# Mutating a minibinder against an RNA methyltransferase

The target was an RNA methyltransferase from a Flavobacteriales bacterium.

Target sequence: MVKKLIVVLDNIRSHHNVGSVFRSADAFGIEELILGGISPRPPHRDIHKTALGATESVKWSYSEDSRARILALKEEGFKIIAIEQTEQSIPMPRSIGQSDEKLLIILGNEVNGIGPTLIDLSDEVWEIPQFGIKRSLNVSVCAGICMHNILAS

Starting binder: QEDERRAFSDALIRLQDRILDFASRSDDQPEFYGMLVRLNNAENALDDGDFDDVEDALRALERLLDQ

The predicted pose of the binder on its target:
């Protein structure tokens, strides 16, 4: 089954991280990258440095209000997954269910994470297992892990 | 010091590209995840100014990618 993956970057601060996510999005073939809130967007020198042309091949859009965009996609049948460590989060499944054909993942602010409004509208909250000494993963690393797990495995 | 930090930052950006290229040709999740964790640890070391640790991580990642 072909899975469709939409990735929402909600209030990402770093141009470097946005460009790196574009590289992953291109490599794994996501359906759309949505840049929300304060997230920087192309064109920008620092994004293009890390994206290395991916901004021209990846379908992307901007939404000032990530919540409104995500609700619209939920109505279109996308299962909404917040990538965040919370008391209600579960480890990211090793195998994505065969019945889940449309997925949307939310990645949040580098400092503050994903706000409670977006957590509350999510169908599930996944956390990524930590292997190293540092407990938090860079958002672009998280994006690559999720995309690989969902689309390449 | 500033030139070294920039050089390490640029090297880490290029290594991410190589890791993603590896992942696009392989479904070996444990090896891919391990590479990303090493990259993340190197980025944290760079933020902390631990340049010896950054260099060690770069060398380890390059060795893994050259196999």
């Amino acid at each position: 089954m072909v899975k469709k993956l939409i990735v929402v970057l909600d209030n990402i601060r770093s141009h470097h991280n946005v460009g790196s996510v574009f590289r992953s999005a291109d490599a794994f073939g996501i359906e759309e990258l949505i840049l929300g809130g304060i997230s920087p967007r192309p064109p920008h020198r620092d994004i293009h440095k890390t994206a290395l042309g991916a901004t021209e091949s990846v379908k992307w859009s901007y939404s000032e209000d990530s919540r409104a965009r995500i609700l619209a996609l939920k109505e279109e049948g996308f299962k909404i997954i917040a990538i965040e460590q919370t008391e209600q989060s579960i480890p990211m499944p090793r195998s994505i269910g065969q019945s889940d054909e449309k997925l949307l993942i939310i990645l949040g602010n580098e400092v503050n994470g994903i706000g409670p409004t977006l957590i509350d509208l999510s169908d599930e909250v996944w956390e990524i297992p930590q292997f190293g000494i540092k407990r938090s993963l860079n958002v672009s690393v998280c994006a690559g892990i999720c995309m690989h797990n969902i689309l390449a495995s | 010091q500033e030139d070294e930090r920039r050089a390490f930052s640029d090297a880490l950006i290029r290594l991410q590209d190589r890791i993603l290229d590896f992942a696009s040709r392989s479904d070996d999740q444990p090896e891919f995840y391990g590479m990303l964790v090493r990259l993340n640890n190197a980025e944290n070391a760079l933020d902390d100014g631990d340049f010896d640790d950054v260099e060690d991580a770069l060398r380890a990642l390059e060795r893994l990618l050259d196999q």

The structures and binding effects described here, however plausible, were all computed rather than measured.

1. Predicted affinity after the binder mutations S26->Q/V37->Q turned out about the same. S26 lay in a loop and V37 in the second helix. Neither this design nor the start could be placed reliably on the target, so there were no contacts to compare. The start remained the running best.

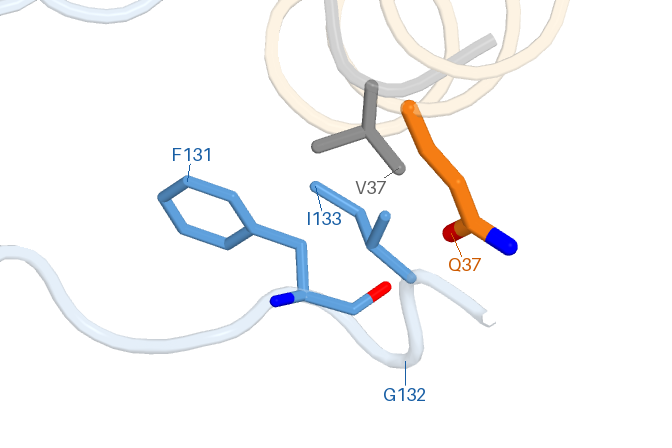
V37->Q near target F131, G132 and I133, with the old side chain gray, the new one orange and the target's residues blue, as in all close-ups. Only one of the repeated predictions is pictured each time, with dashes for its possible hydrogen bonds; the discussion ignores those that don't recur across predictions.

2. Consider D17->E/S26->L, which tended to worsen modelled binding. It lengthened an acidic side chain in the first helix and made the loop residue hydrophobic. The placement was still uncertain, leaving the decline unexplained, and neither mutation was kept.

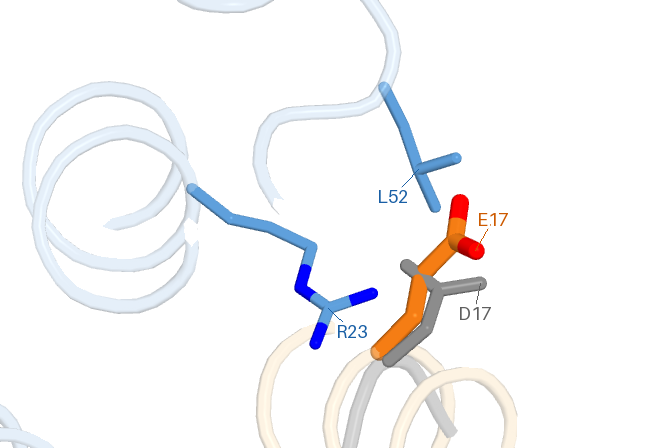
D17->E with target R23 and L52.

3. Y33->V was predicted to be favorable. A defined binding mode appeared, with V33, in the second helix, resting against target F131 and I145. Perhaps the compact valine let the helix settle onto this hydrophobic patch where tyrosine had been too bulky. This became the running best.

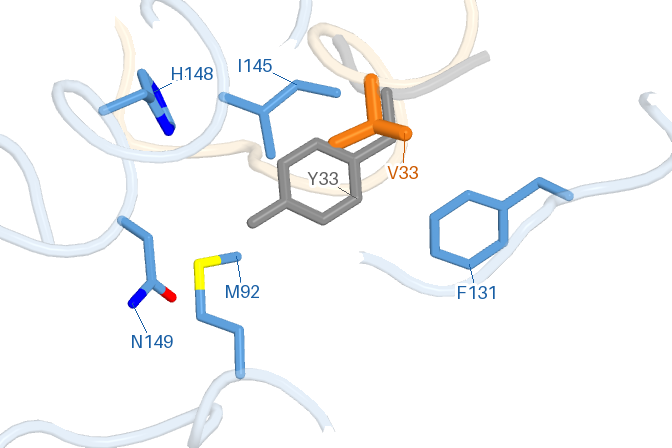
Y33->V with target M92, F131, I145, H148 and N149.

4. As far as computed binding went, L20->P was severely detrimental. L20, in the first helix, had lain against target R23, S24 and F28, and with proline the binder had no convincing placement. Proline has a shorter reach and lacks the amide hydrogen a helix needs, so both packing and backbone probably suffered. The leucine stayed.

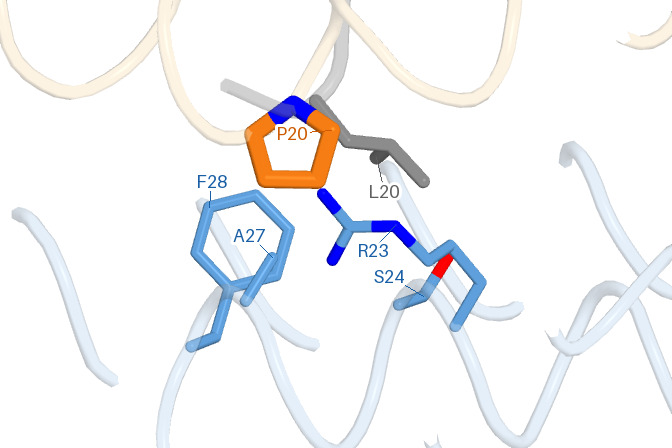
L20->P, laid onto the earlier pose, with target R23, S24, A27 and F28.

5. Modelled affinity following F32->N/E43->I, both in the second helix, came out higher. F32 had contacted target F28, G144 and H148, whereas N32 kept only H148. E43 had grazed target H16, and I43 instead brushed N138 and V141. Binder D17 gained a hydrogen bond involving the backbone with target R23, binder S24 met target A27, and L36 met target I145, while S26 and Q29 lost their hold on target H148. The binder seemed to have reseated itself. Both mutations were carried forward, though this design alone could not divide the credit.

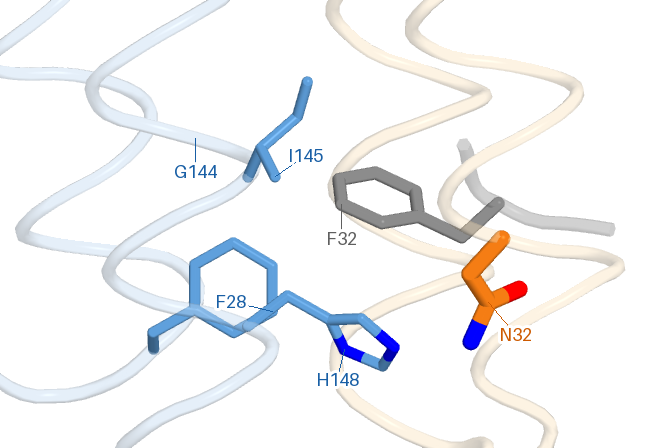
F32->N with target F28, G144, I145 and H148.

6. Next came Q29->Y, which tended to leave predicted binding alone. Q29, in the second helix, had hydrogen-bonded to target N149; the tyrosine gave up that bond and lay across R94, H148 and N149. Binder V33 gained target I145, but V33 and V37 lost target F131, and L20 lost target F28. Gains and losses apparently cancelled, and the running best was unchanged.

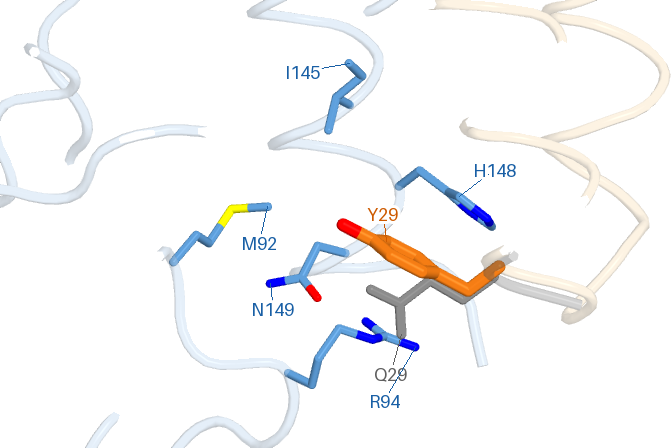
Q29->Y with target M92, R94, I145, H148 and N149.

7. S24->N/N40->E was predicted to be highly unfavorable, and no dependable pose survived. Binder S24 had sat against target A27 and F28. N40, in the second helix, had hydrogen-bonded to the backbone of target S136 and N138 while touching L137 and V141. Glutamate is longer and cannot donate hydrogen bonds as an amide does, a likely problem, though crowding at position 24 may also have mattered. Both were dropped.

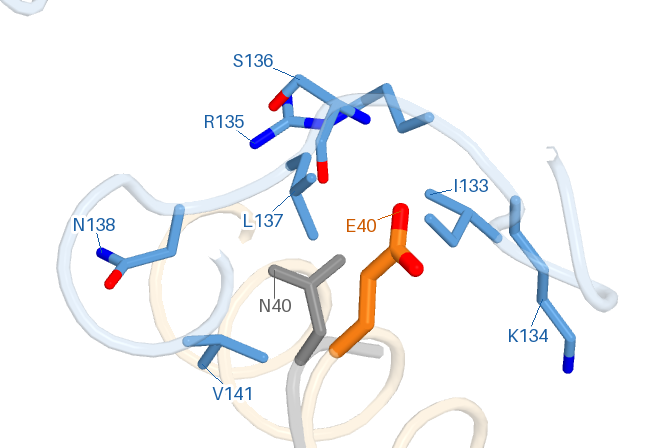
N40->E, laid onto the earlier pose, with target I133, K134, R135, S136, L137, N138 and V141.

8. For modelled binding, the reversion N32->F was strongly detrimental. The ring regained target F28 and G144 alongside H148, binder Q16 bonded to target S20, and Q29 touched target H148. However, the bonds from D17 to target R23 and from N40 to the target S136 backbone disappeared, as did binder S24's contact with target A27. In this setting the ring seemed to fill its own site at its neighbors' expense, which suggested that N32 had contributed to design 5. N32 was retained.

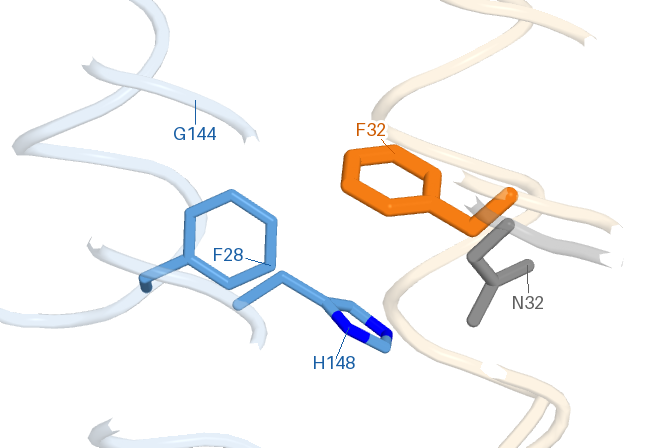
N32->F with target F28, G144 and H148.

9. Predicted affinity after L36->M turned out higher. From the middle of the second helix, leucine had reached only target I145, while methionine spread over G144, I145 and H148. Its flexible, unbranched chain probably suited the shallow surface that a glycine leaves on a helix. This became the running best.

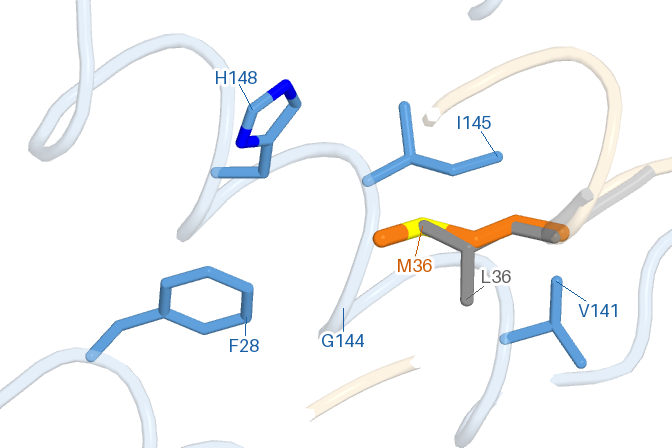
L36->M with target F28, V141, G144, I145 and H148.

10. Take Q29->Y/M36->T, which greatly worsened computed binding and left the pose unresolved. Q29 had been hydrogen-bonding to target N149 and the R94 backbone, and M36 had covered target G144, I145 and H148. Since Y29 was tolerated in design 6, the short, polar threonine was the likelier cause, although it was never tried alone. Neither was kept.

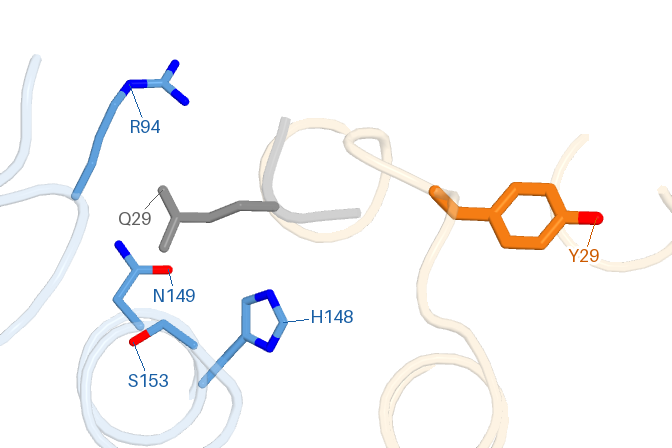
Q29->Y, laid onto the earlier pose, with target R94, H148, N149 and S153.

11. Q29->N/N40->Y was very unfavorable in the prediction, again with no trustworthy placement. Shortening residue 29 may have put target R94 and N149 out of reach, while a bulky ring replaced the amide that had bonded to the target backbone at S136 and N138. Either could have hurt, and the running best stood.

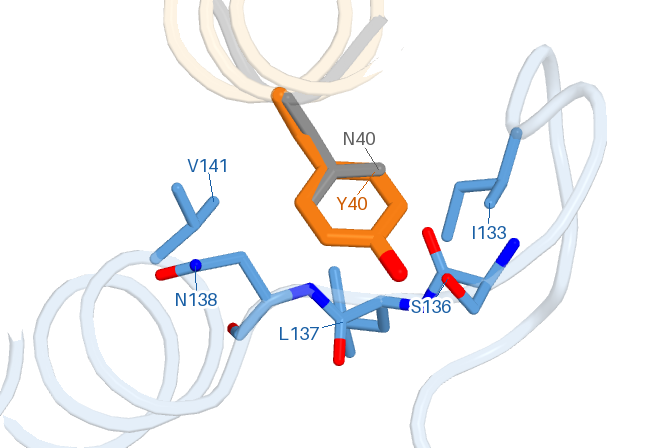
N40->Y, laid onto the earlier pose, with target I133, S136, L137, N138 and V141.

12. As far as predicted binding went, N40->I was sharply detrimental. This single mutation was enough to lose the defined pose. Isoleucine is close to asparagine in size and might have suited target L137 and V141, but it cannot hydrogen-bond to the S136 and N138 backbone. Those bonds thus looked essential, and N40 stayed.

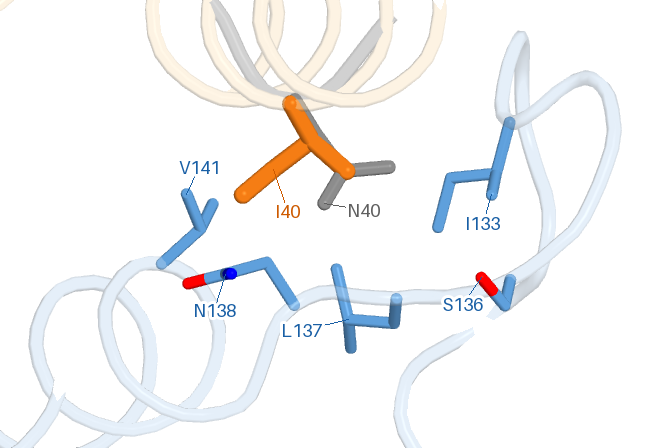
N40->I, laid onto the earlier pose, with target I133, S136, L137, N138 and V141.

13. Computed affinity following A23->D/V33->A was far lower, and the binder's position became uncertain. Binder A23, in the first helix, had touched target F28, and V33 had touched target I145. One mutation put a charge against an aromatic ring and the other trimmed a hydrophobic contact, so both were plausible causes. The pair was discarded.

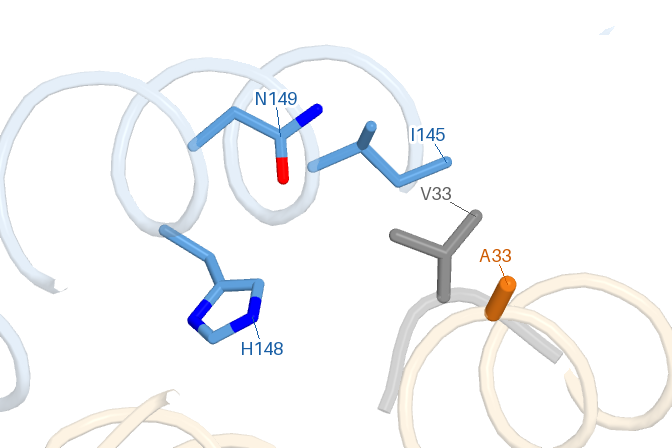
V33->A, laid onto the earlier pose, with target I145, H148 and N149.

14. Consider M36->L/N40->F, which made modelled binding much worse, with no settled pose. It undid the methionine that had covered target G144, I145 and H148, and removed N40's bonds to the target loop. Leucine had supported a pose earlier, whereas every design lacking N40 had lost it, pointing mainly to F40. Neither was adopted.

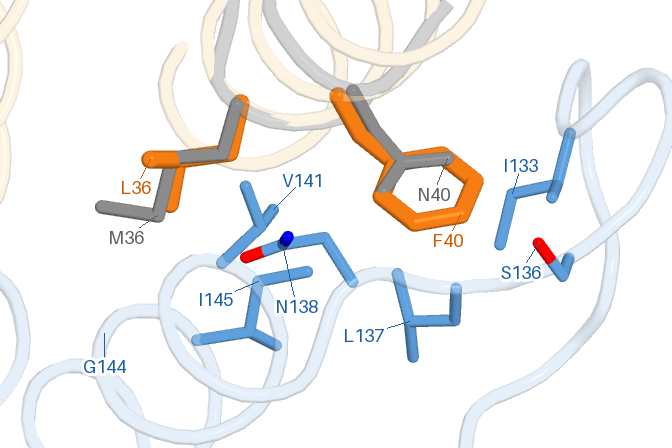
M36->L/N40->F, laid onto the earlier pose, with target I133, S136, L137, N138, V141, G144 and I145.

15. Q29->Y/V37->F was predicted to be favorable. Y29 again traded hydrogen bonds for packing against target R94, H148 and N149. V37 had touched target F131, G132 and I133, while F37 reached Q130, L137 and I145. Binder N41 lost its links to target G132 and K134, and Q16 gained a hydrogen bond to target S140. With Y29 neutral in design 6, the larger hydrophobic contact of F37 was an appealing explanation, but F37 was never tested alone. Both entered the running best.

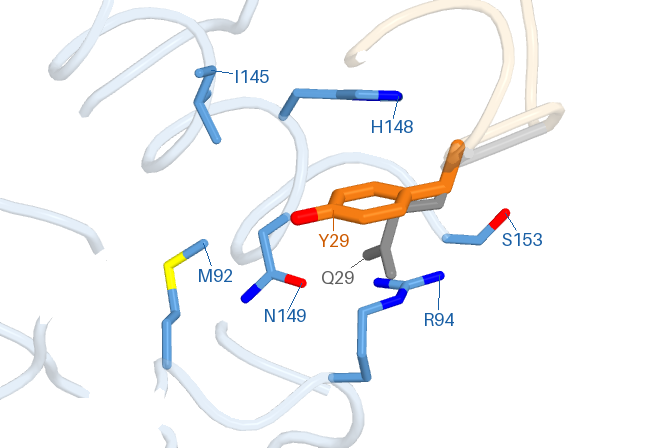
Q29->Y with target M92, R94, I145, H148, N149 and S153.

16. For computed binding, S26->Q was detrimental. Serine and glutamine alike only skimmed target H148 from the binder's loop, so local contacts explained little. The distant bond between binder Q16 and target S140 disappeared, possibly reflecting a small shift of the binder. S26 was kept.

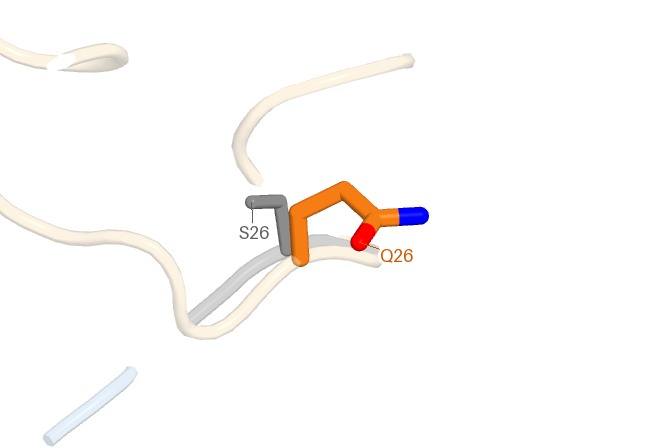
S26->Q, with no target residue close enough to be drawn.

17. Predicted affinity after L20->Q/F37->L came out lower. Q20 hydrogen-bonded to target S24 and still touched F28, but lost R23. L37 kept target I145 while giving up Q130 and L137. Binder D17 now merely leaned on target R23 instead of hydrogen-bonding, and binder A23 gained target H148 as binder S24 lost target A27. The new polar bond apparently did not repay the reduced hydrophobic packing, and both mutations were dropped.

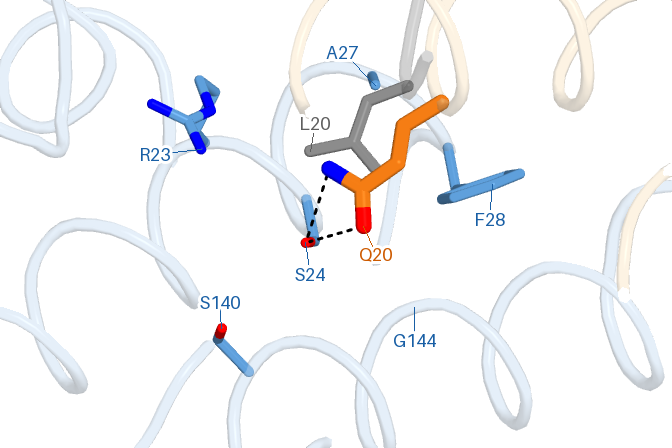
L20->Q with target R23, S24, A27, F28, S140 and G144.

18. Then came A11->R/N32->F, which tended to improve modelled binding. Position 11, in the first helix, made no persistent target contact with either side chain. N32 had hydrogen-bonded to target H148, whereas F32 nestled among F28, G144, I145 and H148. Binder L20, Y29 and M36 gained target A27, I145 and V141, respectively. Q16 lost its bond to target S140, and D17 lost its backbone bond with target R23 and its contact with L52. The contrast with design 8 suggested that the ring fitted better with Y29, M36 and F37 in place, though an indirect effect of R11 could not be excluded. Both were kept.

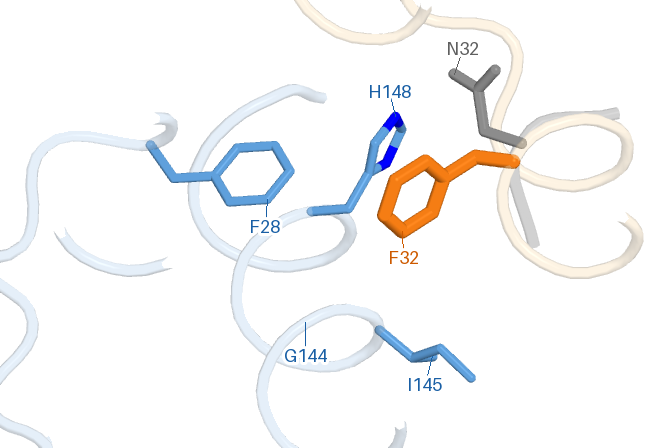
N32->F with target F28, G144, I145 and H148.

Design 18 was the best overall, with a confidently modelled interface and far better predicted binding than the start. It carried A11->R/Q29->Y/Y33->V/L36->M/V37->F/E43->I, with the original F32 restored.

Final binder: QEDERRAFSDRLIRLQDRILDFASRSDDYPEFVGMMFRLNNAINALDDGDFDDVEDALRALERLLDQ

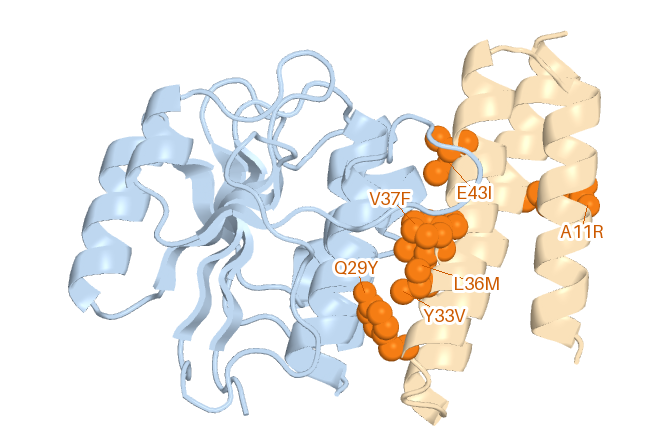
The final complex, with the target pale blue, the binder pale orange and the side chains that differ from the start as orange spheres.

The predictions favored a binder whose second helix covered the target's V141, G144, I145 and H148 with well-fitted hydrophobic side chains: a compact valine at 33 and a flexible methionine at 36, flanked by aromatics at 29 and 37. Phenylalanine at 32 was favored only in the later setting, so it needed judging together with its neighbors. The clearest polar preference was asparagine at 40, bonding to the backbone of target S136 and N138, with binder N44 also bonding to the S136 backbone and I43 resting on N138.

On the first helix, the models favored nonpolar L20 and A23 against target F28. In the final complex, binder D10 and D17 formed salt bridges with target K49 and R23, I13 lay against target K49, T50 and L52, and Q16 bonded to the target S20 backbone, though none of those four binder positions was varied alone.

The predictions argued most clearly against replacing N40, putting proline at 20 or keeping tyrosine at 33, and also against glutamine at 26. On evidence from paired mutations only, they disfavored polar or charged residues at 20, 23 and 36, alanine at 33 and leucine in place of F37.